# Learning What Strengthens an Antibody Interface: A Worked Example on L-Dopachrome Isomerase

The target is L-dopachrome isomerase from Desulfatibacillum.

Target sequence: MPLIKIETNQAISEPARQGVMEKASAFVANLFGKTEQYVMVTLEPGKDMMFGATTGPTAQVTIKKIGLDAEKCSEYAKAVCDFLQQELDVPPDRVFAAFEDVNPKQLGWNGKTFG

Starting antibody Fv (HC, heavy chain; LC, light chain; each numbered sequentially): VH: DVQLQESGPSLVKPSQTLSLTCSVTGDPESIDLLSWIRKFPGNRLEYMGFVDLMGDTFYNPSLKSRISITRDTSKNQYYLDLNSVTTEDTATYYCANDALNYWGQGTLVTVSA VL: DIVLTQSPATLSVTPGNSVSLSCRASQSISFYVHWYQQKSHESPRLLIKYASIKHSGIPSRFSGSGSGTDFTLSINSVETEDFGMYFCQQEQGGLATFGGGTKLEIK

Modelled complex:
């Protein structure tokens, strides 16, 4: 049940956005050892963004997951940075990655919750 | 890490129902989907289907009229029922997690008169 | 259904030599291919995910490549522990399917 949202000032051409979303879905599924069955990707390119008082390439990634292990978030953050550098040419020192553990009673799908 | 173990009879007669259990230990909450896969004599693998954490199922169309995959969350167990078996259902049966990166040891089931 | 065709069916190799195993899909499956090793009397072991991503703990001599319809598993400097069956698997389009396998055996 990972949800990943990628916000970036990097431009992604309309034809290329599908491929980036597919790779993000596979990336987060693999990161957590899950199938893509309940993976959601939100991709927001071309945003007005500033980091460190500059407008160079930057991104914010939010990952929500049921049963997210806070002790592994350093490992996850490194993987996110590697993915964004490879796919969006965003340097790791201009990435925020935020991780949220989601209570299954508070995540809904198909008119019911996971808890 | 998660551990998976198949159990059930090793011999089933034609026309009966083959029933197997997959027991999950170690990290059972990590399972969002539990899959069943079988390997025939001659090393052909066939994906049979899954049950997810909501109880929803997906079945290989070739088996859809005969297969049932269920779960008991209180026991961390998953069940495979295959009805009306023939000798062609002789195989080693495996359960596996979501990404098919953890597999049980497999259990050989022979269908023979 | 998406059919995966693996070739060759059997590959004989002397330890220390390198090999390439082929998996061809009946239609494009992008990068949605995984590779497994299965030795006699063992369960399948995941080697490669998504065509080229090595699974944790897999030796550096294994690598995967390809996209679309043609995929390759490469083993550099085959070791005696590598002999066994190798399967590719796809999961695009809802139904997972496996290739027929390649048997890697000692020459």
């Amino acid at each position: 049940m990972p949800l990943i949202k990628i916000e970036t000032n990097q431009a992604i051409s309309e034809p290329a956005r599908q491929g980036v979303m597919e790779k993000a879905s596979a990336f987060v599924a693999n990161l957590f050892g899950k199938t893509e069955q309940y993976v959601m990707v939100t991709l927001e390119p071309g945003k007005d963004m500033m980091f460190g008082a500059t407008t160079g390439p930057t991104a914010q990634v939010t990952i929500k997951k049921i049963g997210l292990d806070a002790e592994k978030c350093s490992e996850y953050a490194k993987a996110v940075c590697d993915f964004l550098q490879q796919e969006l040419d965003v340097p790791p020192d201009r990435v925020f990655a935020a991780f949220e553990d989601v209570n299954p009673k508070q995540l809904g799908w198909n008119g019911k919750t996971f808890g | 890490d998660v551990q998976l173990q198949e159990s059930g009879p090793s011999l089933v007669k034609p026309s009966q129902t083959l029933s197997l259990t997959c027991s999950v230990t170690g990290d059972p909450e990590s399972i969002d989907l539990l899959s069943w896969i079988r390997k025939f004599p001659g090393n052909r693998l066939e994906y049979m289907g899954f049950v997810d954490l909501m109880g929803d199922t997906f079945y290989n169309p070739s088996l859809k009229s005969r297969i049932s995959i269920t779960r008991d969350t209180s026991k961390n167990q998953y069940y495979l029922d295959l009805n009306s078996v023939t000798t062609e259902d002789t195989a080693t049966y495996y359960c596996a997690n979501d990404a098919l990166n953890y597999w049980g040891q497999g259990t050989l089931v022979t269908v023979s008169a | 259904d998406i059919v995966l065709t693996q070739s060759p069916a059997t590959l004989s190799v002397t330890p220390g030599n390198s090999v390439s195993l082929s998996c061809r899909a009946s239609q494009s499956i992008s990068f949605y291919v995984h590779w497994y090793q299965q030795k006699s009397h063992e369960s399948p072991r995941l080697l490669i995910k998504y065509a080229s991503i090595k699974h944790s703990g897999i030796p550096s001599r294994f690598s995967g490549s390809g996209s679309g319809t043609d995929f390759t598993l490469s083993i550099n400097s085959v070791e005696t522990e590598d002999f066994g069956m190798y399967f590719c698997q796809q999961e695009q389009g809802g139904l997972a399917t496996f290739g027929g396998g390649t048997k890697l055996e000692i020459k």

The structures and effects described here are computed, not measured, and may not reflect real binding.

## 1. LC Ser30→Lys with LC Ile53→Phe

This variant paired LC Ser30→Lys in CDR-L1 with LC Ile53→Phe in CDR-L2. Together they were predicted to strengthen binding, and both were carried forward. Ser30 had only brushed target Glu22, whereas Lys30 packed against it and formed a salt bridge. Ile53 had made slight contact with target Asn30; Phe53 covered Ala26, Phe27 and Asn30. HC Asp52 also gained a hydrogen bond to target Gln37, and LC Tyr50 one to Glu36. A positive charge facing Glu22 probably helped, but the pair does not show how much each replacement gave.

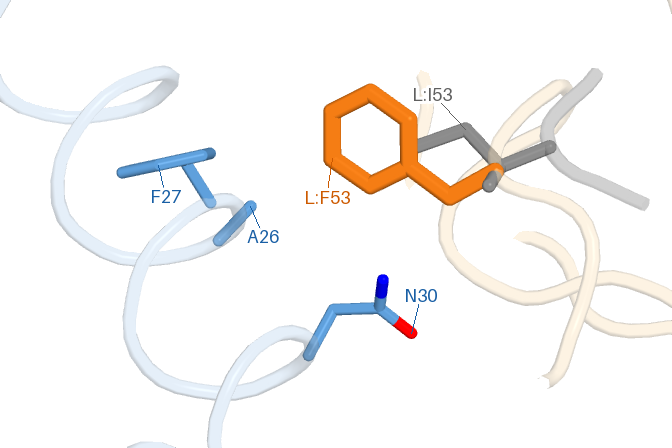
LC Ile53→Phe near target Ala26, Phe27 and Asn30, with the old side chain in gray, the new one in orange and the target's residues in blue. In every panel, a dashed line is a polar contact in that particular model; the text follows the consensus of the predictions, so the two can differ.

## 2. HC Asp98→Leu with LC Phe53→His

Here HC Asp98→Leu in CDR-H3 was joined by LC Phe53→His. Computed binding went down sharply, and neither replacement was kept. In the best design so far, Asp98 packed against target Lys34 and formed a salt bridge with it, while Phe53 lay on Ala26, Phe27 and Asn30. The variant could not be placed reliably on the target, so its new contacts cannot be described. Leucine has no charge to offer Lys34, which may explain part of the loss.

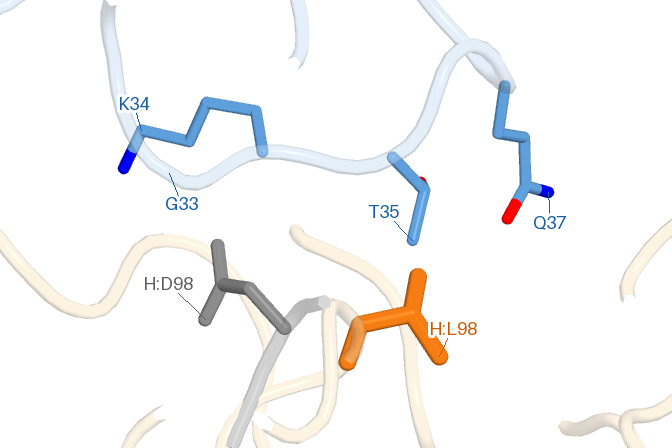
HC Asp98→Leu near target Gly33, Lys34, Thr35 and Gln37.

## 3. HC Asp98→Glu

A single replacement, HC Asp98→Glu, kept the negative charge on a longer side chain. It was expected to hurt, and Asp98 was retained. Glu98 still formed the salt bridge with target Lys34 and also reached Thr35. Elsewhere, HC Phe50 no longer packed on target Gln37, and HC Asp52 lost its hydrogen bond to Gln37 and its packing on Tyr38. The extra length may have disturbed these neighboring contacts.

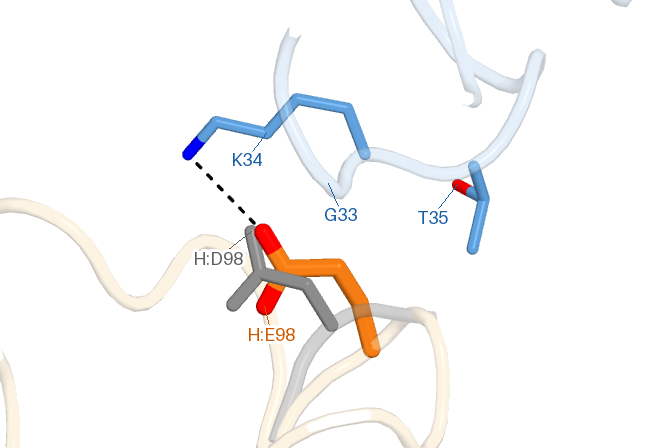
HC Asp98→Glu near target Gly33, Lys34 and Thr35.

## 4. HC Leu53→Glu

In CDR-H2, HC Leu53→Glu was tried alone. The modelled interaction got weaker, so Leu53 stayed. Leu53 had packed against target Met1 and Phe114, but Glu53 touched only Phe114. HC Ala99 gained packing on target Gly33, while the hydrogen bonds from HC Asp52 to Gln37 and from LC Tyr50 to Glu36 disappeared. A charged side chain is probably a poor match for two hydrophobic neighbors.

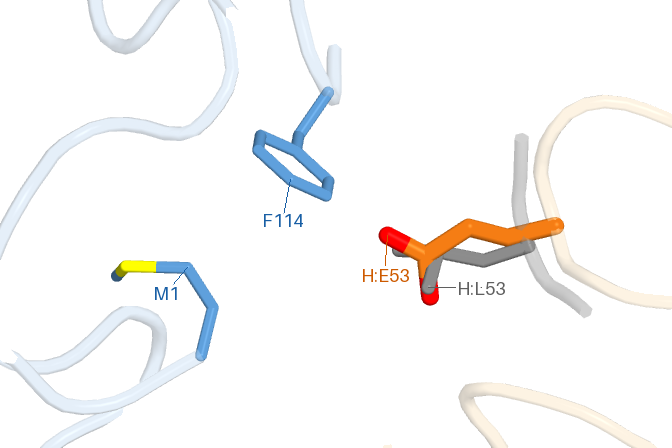
HC Leu53→Glu near target Met1 and Phe114.

## 5. HC Asp56→Lys with LC Tyr50→Ile

This variant combined HC Asp56→Lys in CDR-H2 with LC Tyr50→Ile in CDR-L2. The pair was predicted to be very harmful and was dropped. Asp56 had packed on target Trp109. Tyr50 had packed on Ala26, Ala29, Asn30 and Glu36, with a hydrogen bond to Glu36. No trustworthy placement emerged for the new pair. Isoleucine's side chain cannot form that hydrogen bond, a likely contributor, though Lys56 may share the blame.

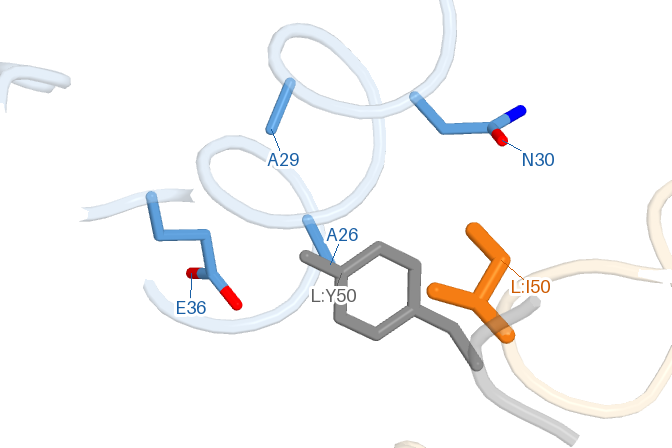
LC Tyr50→Ile near target Ala26, Ala29, Asn30 and Glu36.

## 6. LC Phe31→Ile with LC Lys49→Ile

Two light-chain residues became isoleucine: LC Phe31→Ile in CDR-L1 and LC Lys49→Ile in the framework. Predicted binding weakened greatly, and the best design so far was unchanged. Phe31 had packed against target Glu22, Lys23 and Ala26, while Lys49 had made only slight contact with Asn30. The model settled on no dependable arrangement for the variant. Losing the aromatic ring at position 31 may matter most, since Lys49 had little contact to lose.

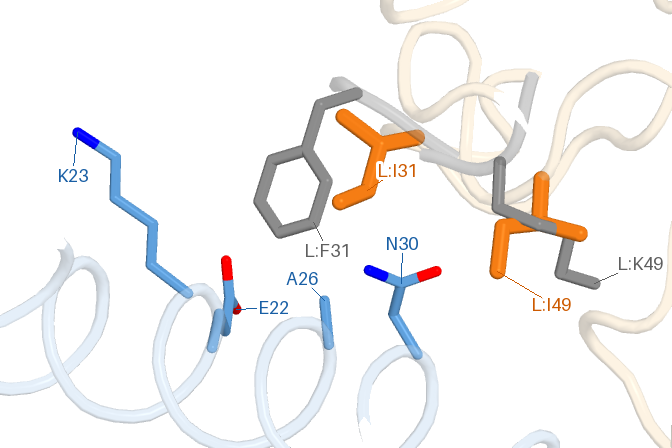
LC Phe31→Ile and LC Lys49→Ile near target Glu22, Lys23, Ala26 and Asn30.

## 7. HC Asp98→Glu with LC Phe31→Tyr

HC Asp98→Glu returned, now beside LC Phe31→Tyr. The combination was expected to hurt badly, and neither was adopted. Before the change, Asp98 held target Lys34 through a salt bridge, and Phe31 packed on Glu22, Lys23 and Ala26. Afterward, the predicted placement was too uncertain to read. Glu98 alone had cost less than this, so Tyr31 may have added to the harm, perhaps because its polar hydroxyl suits this packed site poorly.

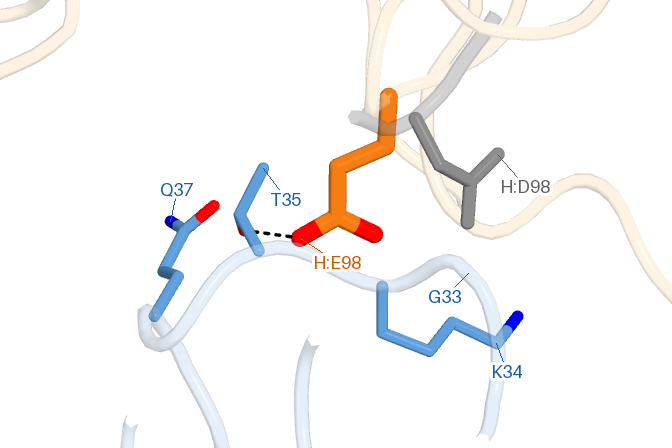
HC Asp98→Glu near target Gly33, Lys34, Thr35 and Gln37.

## 8. HC Asp56→Asn with HC Asp98→Glu

Next, HC Asp56→Asn accompanied HC Asp98→Glu. Computed binding went down, and the pair was set aside. Asp56 had packed on target Trp109; Asn56 made only marginal contact with Trp109 and Tyr38. Glu98 packed on Lys34 and Thr35 and bonded to the backbone of Thr35, but lost the salt bridge with Lys34. HC Ala99 gained packing on Gly33 and LC Tyr32 on Glu36, while hydrogen bonds from HC Asp52 to Gln37 and LC Tyr50 to Glu36 vanished, as did HC Phe50's packing on Gln37. Glu98 had also been unfavorable alone, so it is a plausible source of the loss.

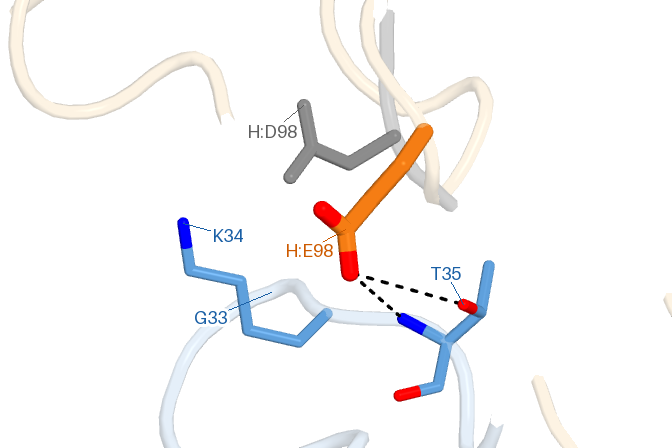
HC Asp98→Glu near target Gly33, Lys34 and Thr35.

## 9. HC Asp56→Asn

HC Asp56→Asn was then tested by itself. It was predicted to be helpful, and Asn56 joined the best design so far. Where Asp56 had packed on target Trp109, Asn56 formed a hydrogen bond to Tyr38. Two contacts were lost: HC Phe50 with Gln37 and HC Met54 with Thr113. The benefit belongs to this one replacement, and the new polar contact is a reasonable explanation.

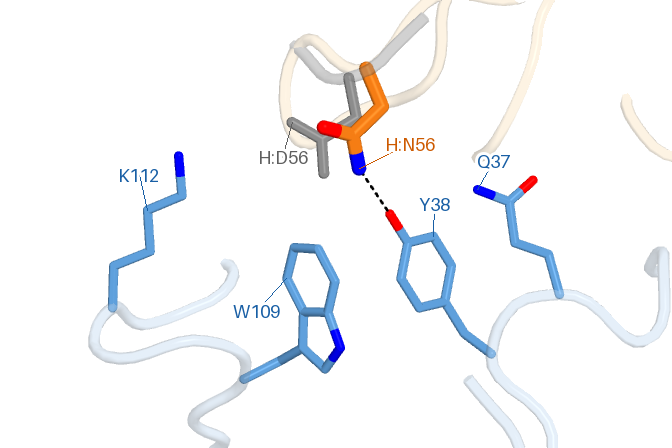
HC Asp56→Asn near target Gln37, Tyr38, Trp109 and Lys112.

## 10. HC Asp32→Glu with HC Asp52→Asn

This variant lengthened one acid, HC Asp32→Glu in CDR-H1, and neutralized another, HC Asp52→Asn in CDR-H2. The modelled interaction weakened, and both aspartates remained. Glu32 kept its packing on target Met1 and Lys34 and its salt bridge with Lys34, and added a hydrogen bond to the backbone of Met1. Asn52, however, barely reached Gln37 and Tyr38, to which Asp52 had hydrogen-bonded. Also gone were HC Leu53's packing on Met1 and the hydrogen bonds from HC Asn56 to Tyr38 and HC Asn101 to the backbone of Gly33. The contacts point toward Asn52, without proving it.

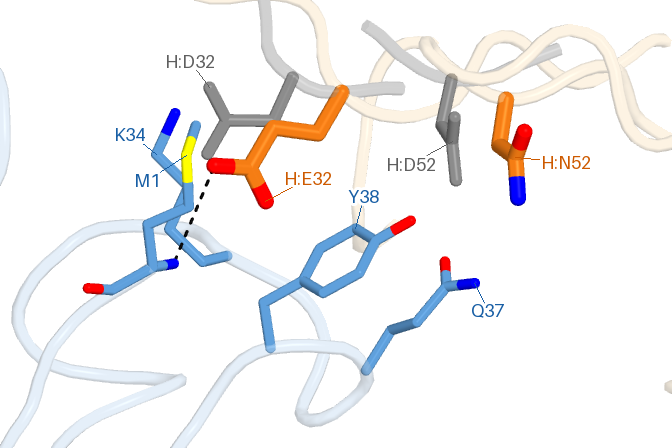
HC Asp32→Glu and HC Asp52→Asn near target Met1, Lys34, Gln37 and Tyr38.

## 11. LC Lys30→Arg with LC Tyr50→Trp

LC Lys30→Arg preserved a positive charge, while LC Tyr50→Trp enlarged an aromatic side chain. Together they were expected to weaken binding severely, and neither was kept. Lys30 had formed a salt bridge with target Glu22; Tyr50 had packed on Ala26, Asn30 and Glu36 and hydrogen-bonded to Glu36. The new side chains had no reliable predicted position. Tryptophan's greater bulk may have fitted poorly, but Arg30 cannot be cleared.

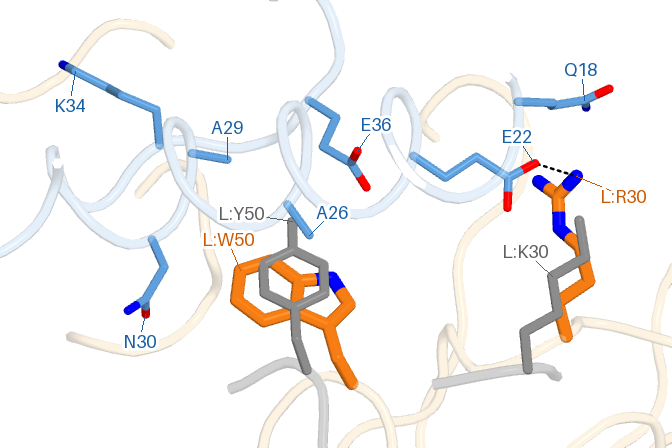
LC Tyr50→Trp and LC Lys30→Arg near target Gln18, Glu22, Ala26, Ala29, Asn30, Lys34 and Glu36.

## 12. HC Met54→Arg with HC Asn56→Arg

Two arginines entered CDR-H2 through HC Met54→Arg and HC Asn56→Arg. They were predicted to be harmful, and the best design so far stood. Met54 had packed on target Trp109, Lys112 and Phe114, but Arg54 kept only Trp109. Arg56 maintained the hydrogen bond to Tyr38. Nearby, HC Asp52 lost its hydrogen bonds to Gln37 and Tyr38 and its packing on Tyr38. Adding positive charge close to Lys112 was probably unfavorable.

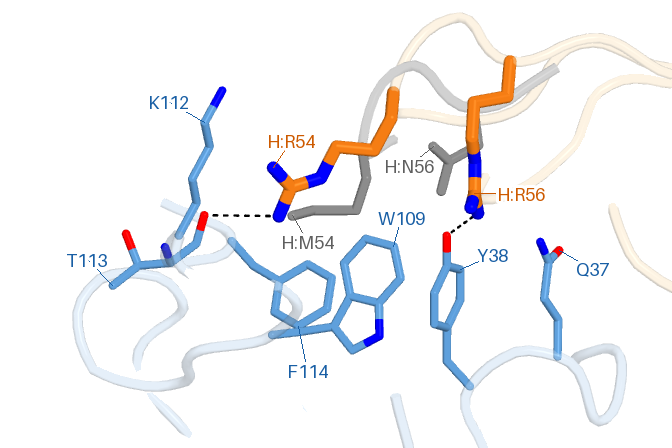
HC Met54→Arg and HC Asn56→Arg near target Gln37, Tyr38, Trp109, Lys112, Thr113 and Phe114.

## 13. HC Leu53→Pro with HC Asp98→Glu and LC Phe53→Ile

Three replacements came together: HC Leu53→Pro, HC Asp98→Glu and LC Phe53→Ile. Computed binding fell by a wide margin, and none was carried forward. HC Leu53 had packed on target Met1, Tyr38 and Phe114; Pro53 held no lasting contact. Glu98 gained hydrogen bonds to Thr35, including its backbone, but gave up the salt bridge with Lys34. LC Ile53 only grazed Asn30, where Phe53 had covered Ala26, Phe27 and Asn30. HC Ala99 gained packing on Gly33 and LC Tyr32 on Glu36, but HC Asp32 left Met1 and the hydrogen bonds from HC Asp52 to Gln37 and HC Asn56 to Tyr38 were lost. Reduced hydrophobic packing probably contributed.

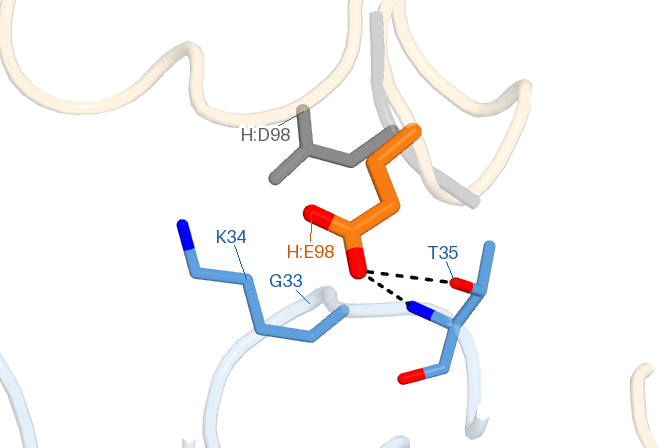
HC Asp98→Glu near target Gly33, Lys34 and Thr35.

## 14. HC Asp32→Ser with HC Leu53→Pro and HC Asp98→Glu

This variant joined HC Asp32→Ser to HC Leu53→Pro and HC Asp98→Glu. It was expected to hurt binding greatly, so all three were rejected. Asp32 had packed on target Met1 and Lys34 with a salt bridge to Lys34; Ser32 scarcely met Lys34. Pro53 again lacked a steady contact, and Glu98 bonded to Thr35 rather than pairing with Lys34. LC Tyr32 gained packing and a hydrogen bond at Glu36, while HC Asp52 and Asn56 lost contacts with Gln37 and Tyr38. The loss of both salt bridges to Lys34 is a likely factor.

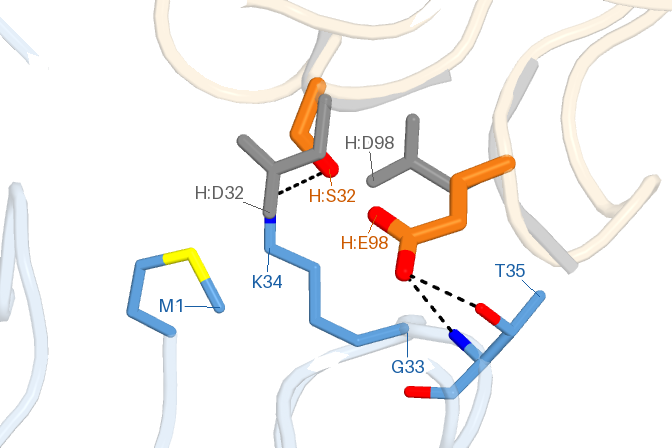
HC Asp98→Glu and HC Asp32→Ser near target Met1, Gly33, Lys34 and Thr35.

## 15. HC Ile31→Tyr with LC Tyr32→Arg

HC Ile31→Tyr and LC Tyr32→Arg changed one CDR1 residue in each chain. The pair was predicted to strengthen binding, and both became part of the best design so far. HC Ile31 had no steady target contact, and Tyr31 made only a slight one with Lys34. LC Tyr32 had lightly touched Glu22 and Glu36; Arg32 formed a salt bridge with Glu36 and a hydrogen bond to the backbone of Glu22. The HC Glu29 backbone now hydrogen-bonded to Lys34, HC Asp32 bonded to the backbone of Met1, and HC Leu33 packed on Thr35. In exchange, HC Asp52 lost its bond to Gln37, HC Asn56 its bond to Tyr38, and HC Leu53 its packing on Phe114. Arginine's charge suits this acidic patch, though the pair leaves its share of the gain unresolved.

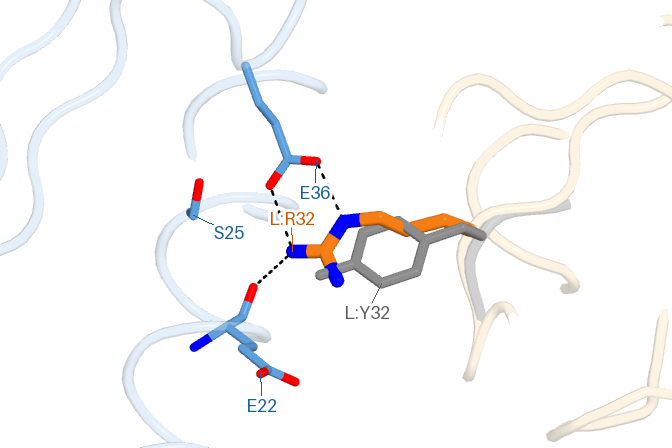
LC Tyr32→Arg near target Glu22, Ser25 and Glu36.

## 16. HC Glu29→Tyr with HC Asp98→Tyr

Two acids became aromatic: HC Glu29→Tyr and HC Asp98→Tyr. Predicted binding dropped heavily, and both acids stayed. Glu29 had packed on target Gly67, with its backbone bonded to Lys34; Tyr29 packed on Pro104 instead. Asp98 had packed on Lys34 and Thr35, but Tyr98 met only Thr35. LC Phe53 gained packing on Asn30, while HC Asp32 lost its contacts with Met1 and HC Asp52 its packing on Tyr38. Removing negative charge near Lys34 probably hurt.

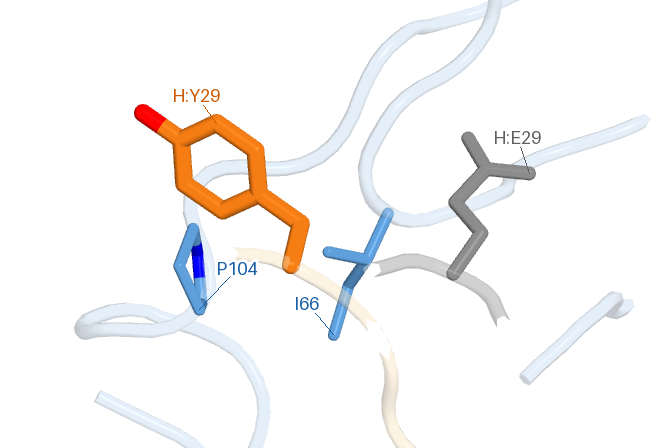
HC Glu29→Tyr near target Ile66 and Pro104, with the old binder laid onto the new pose.

## 17. HC Leu53→Pro with HC Asp98→Glu and LC Phe53→Ile

The trio from variant 13 was repeated on the updated background: HC Leu53→Pro, HC Asp98→Glu and LC Phe53→Ile. This time it was expected to help, and all three were carried forward. HC Leu53 now packed only on target Met1, so Pro53 gave up less. Glu98 formed a salt bridge with Lys34 as well as hydrogen bonds to Thr35 and its backbone. LC Ile53 touched Asn30 as lightly as Phe53 had. HC Tyr31 packed on Ile66 and Pro104, and its backbone bonded to Lys34, replacing the bond from HC Glu29; HC Asp32 lost its contacts with Met1. The background from variant 15 probably changed what these replacements cost, but their separate effects remain unknown.

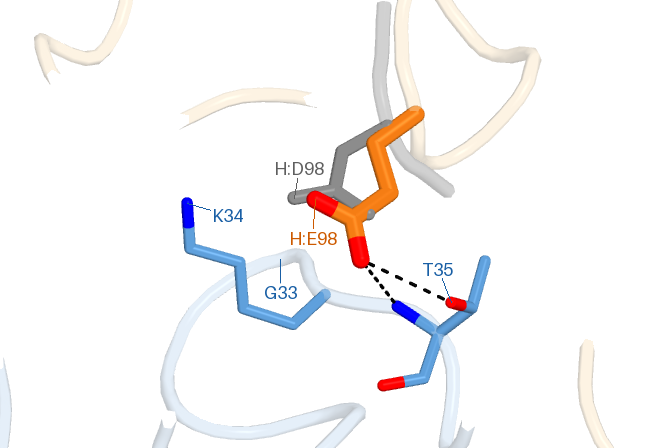
HC Asp98→Glu near target Gly33, Lys34 and Thr35.

## 18. HC Gly55→Asp with HC Ala99→Ser

The pair HC Gly55→Asp and HC Ala99→Ser was predicted to be harmless, leaving computed binding about the same, and it was not adopted. Neither Gly55 nor Asp55 had a steady target contact, and both Ala99 and Ser99 packed on target Gly33. With the contacts at both positions essentially unchanged, the flat result is unsurprising.

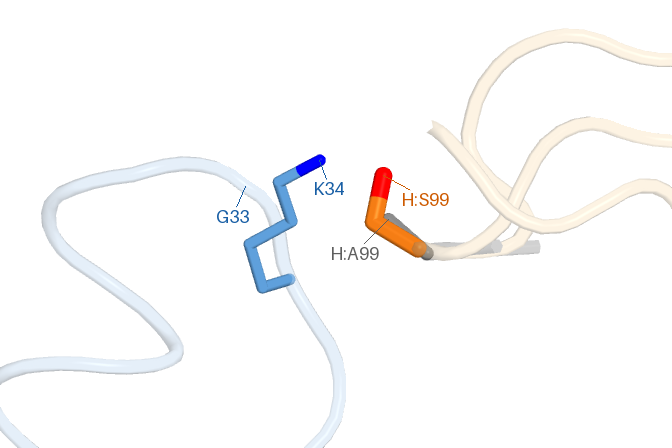
HC Ala99→Ser near target Gly33 and Lys34.

## The best design overall

Variant 17 finished as the best design, with predicted binding far stronger than at the start. LC position 53 ended as isoleucine, as it began.

Final design: VH: DVQLQESGPSLVKPSQTLSLTCSVTGDPESYDLLSWIRKFPGNRLEYMGFVDPMGNTFYNPSLKSRISITRDTSKNQYYLDLNSVTTEDTATYYCANEALNYWGQGTLVTVSA VL: DIVLTQSPATLSVTPGNSVSLSCRASQSIKFRVHWYQQKSHESPRLLIKYASIKHSGIPSRFSGSGSGTDFTLSINSVETEDFGMYFCQQEQGGLATFGGGTKLEIK

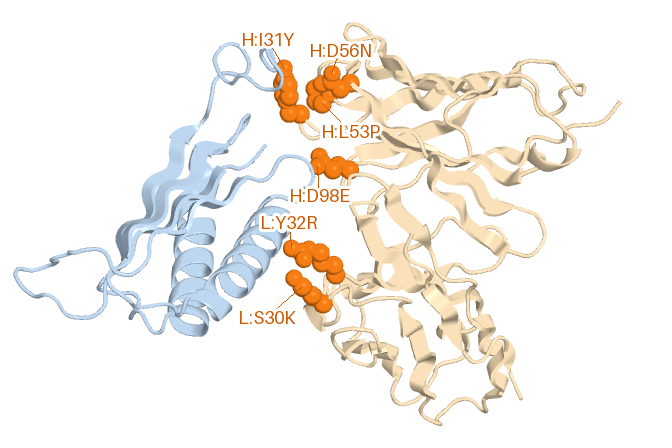
The whole final complex, with the target in pale blue, the binder in pale orange, and the side chains that differ from the start as orange spheres.

## What this target wants from a binder

The predictions favor acids facing target Lys34. HC Asp32 and an acid at HC 98 fill this role; leucine or tyrosine at 98 accompanied large losses, always beside another replacement. Glutamate at 98 hurt alone in the early background, yet belonged to the best design, so its value depends on its surroundings.

Target Glu22 and Glu36 call for positive charge, supplied by LC Lys30 and Arg32. Both arrived in favorable pairs, so neither has been credited separately. Between them, the predictions favor keeping LC Phe31 for packing and LC Tyr50 for packing plus a hydrogen bond to Glu36. Every substitute tried at those two positions accompanied a large loss, though never alone.

Around target Tyr38 and Trp109, HC Asp52 and Asn56 provide polar contacts, and HC Met54 provides hydrophobic packing. Only the Asp56→Asn benefit was isolated. Arginine at 54 and 56 together looked unfavorable.

HC Tyr31 packs on Met1, Ile66, Pro104 and Phe114 in the final model. At HC 53, glutamate is best avoided, while proline's effect varied with background. LC 53 accepted either phenylalanine or isoleucine in improved variants, so bulk there is not clearly required.

The broad lesson is to match charge at Lys34 and the glutamates, preserve aromatic packing on the light chain, and retest a replacement when its neighbors change.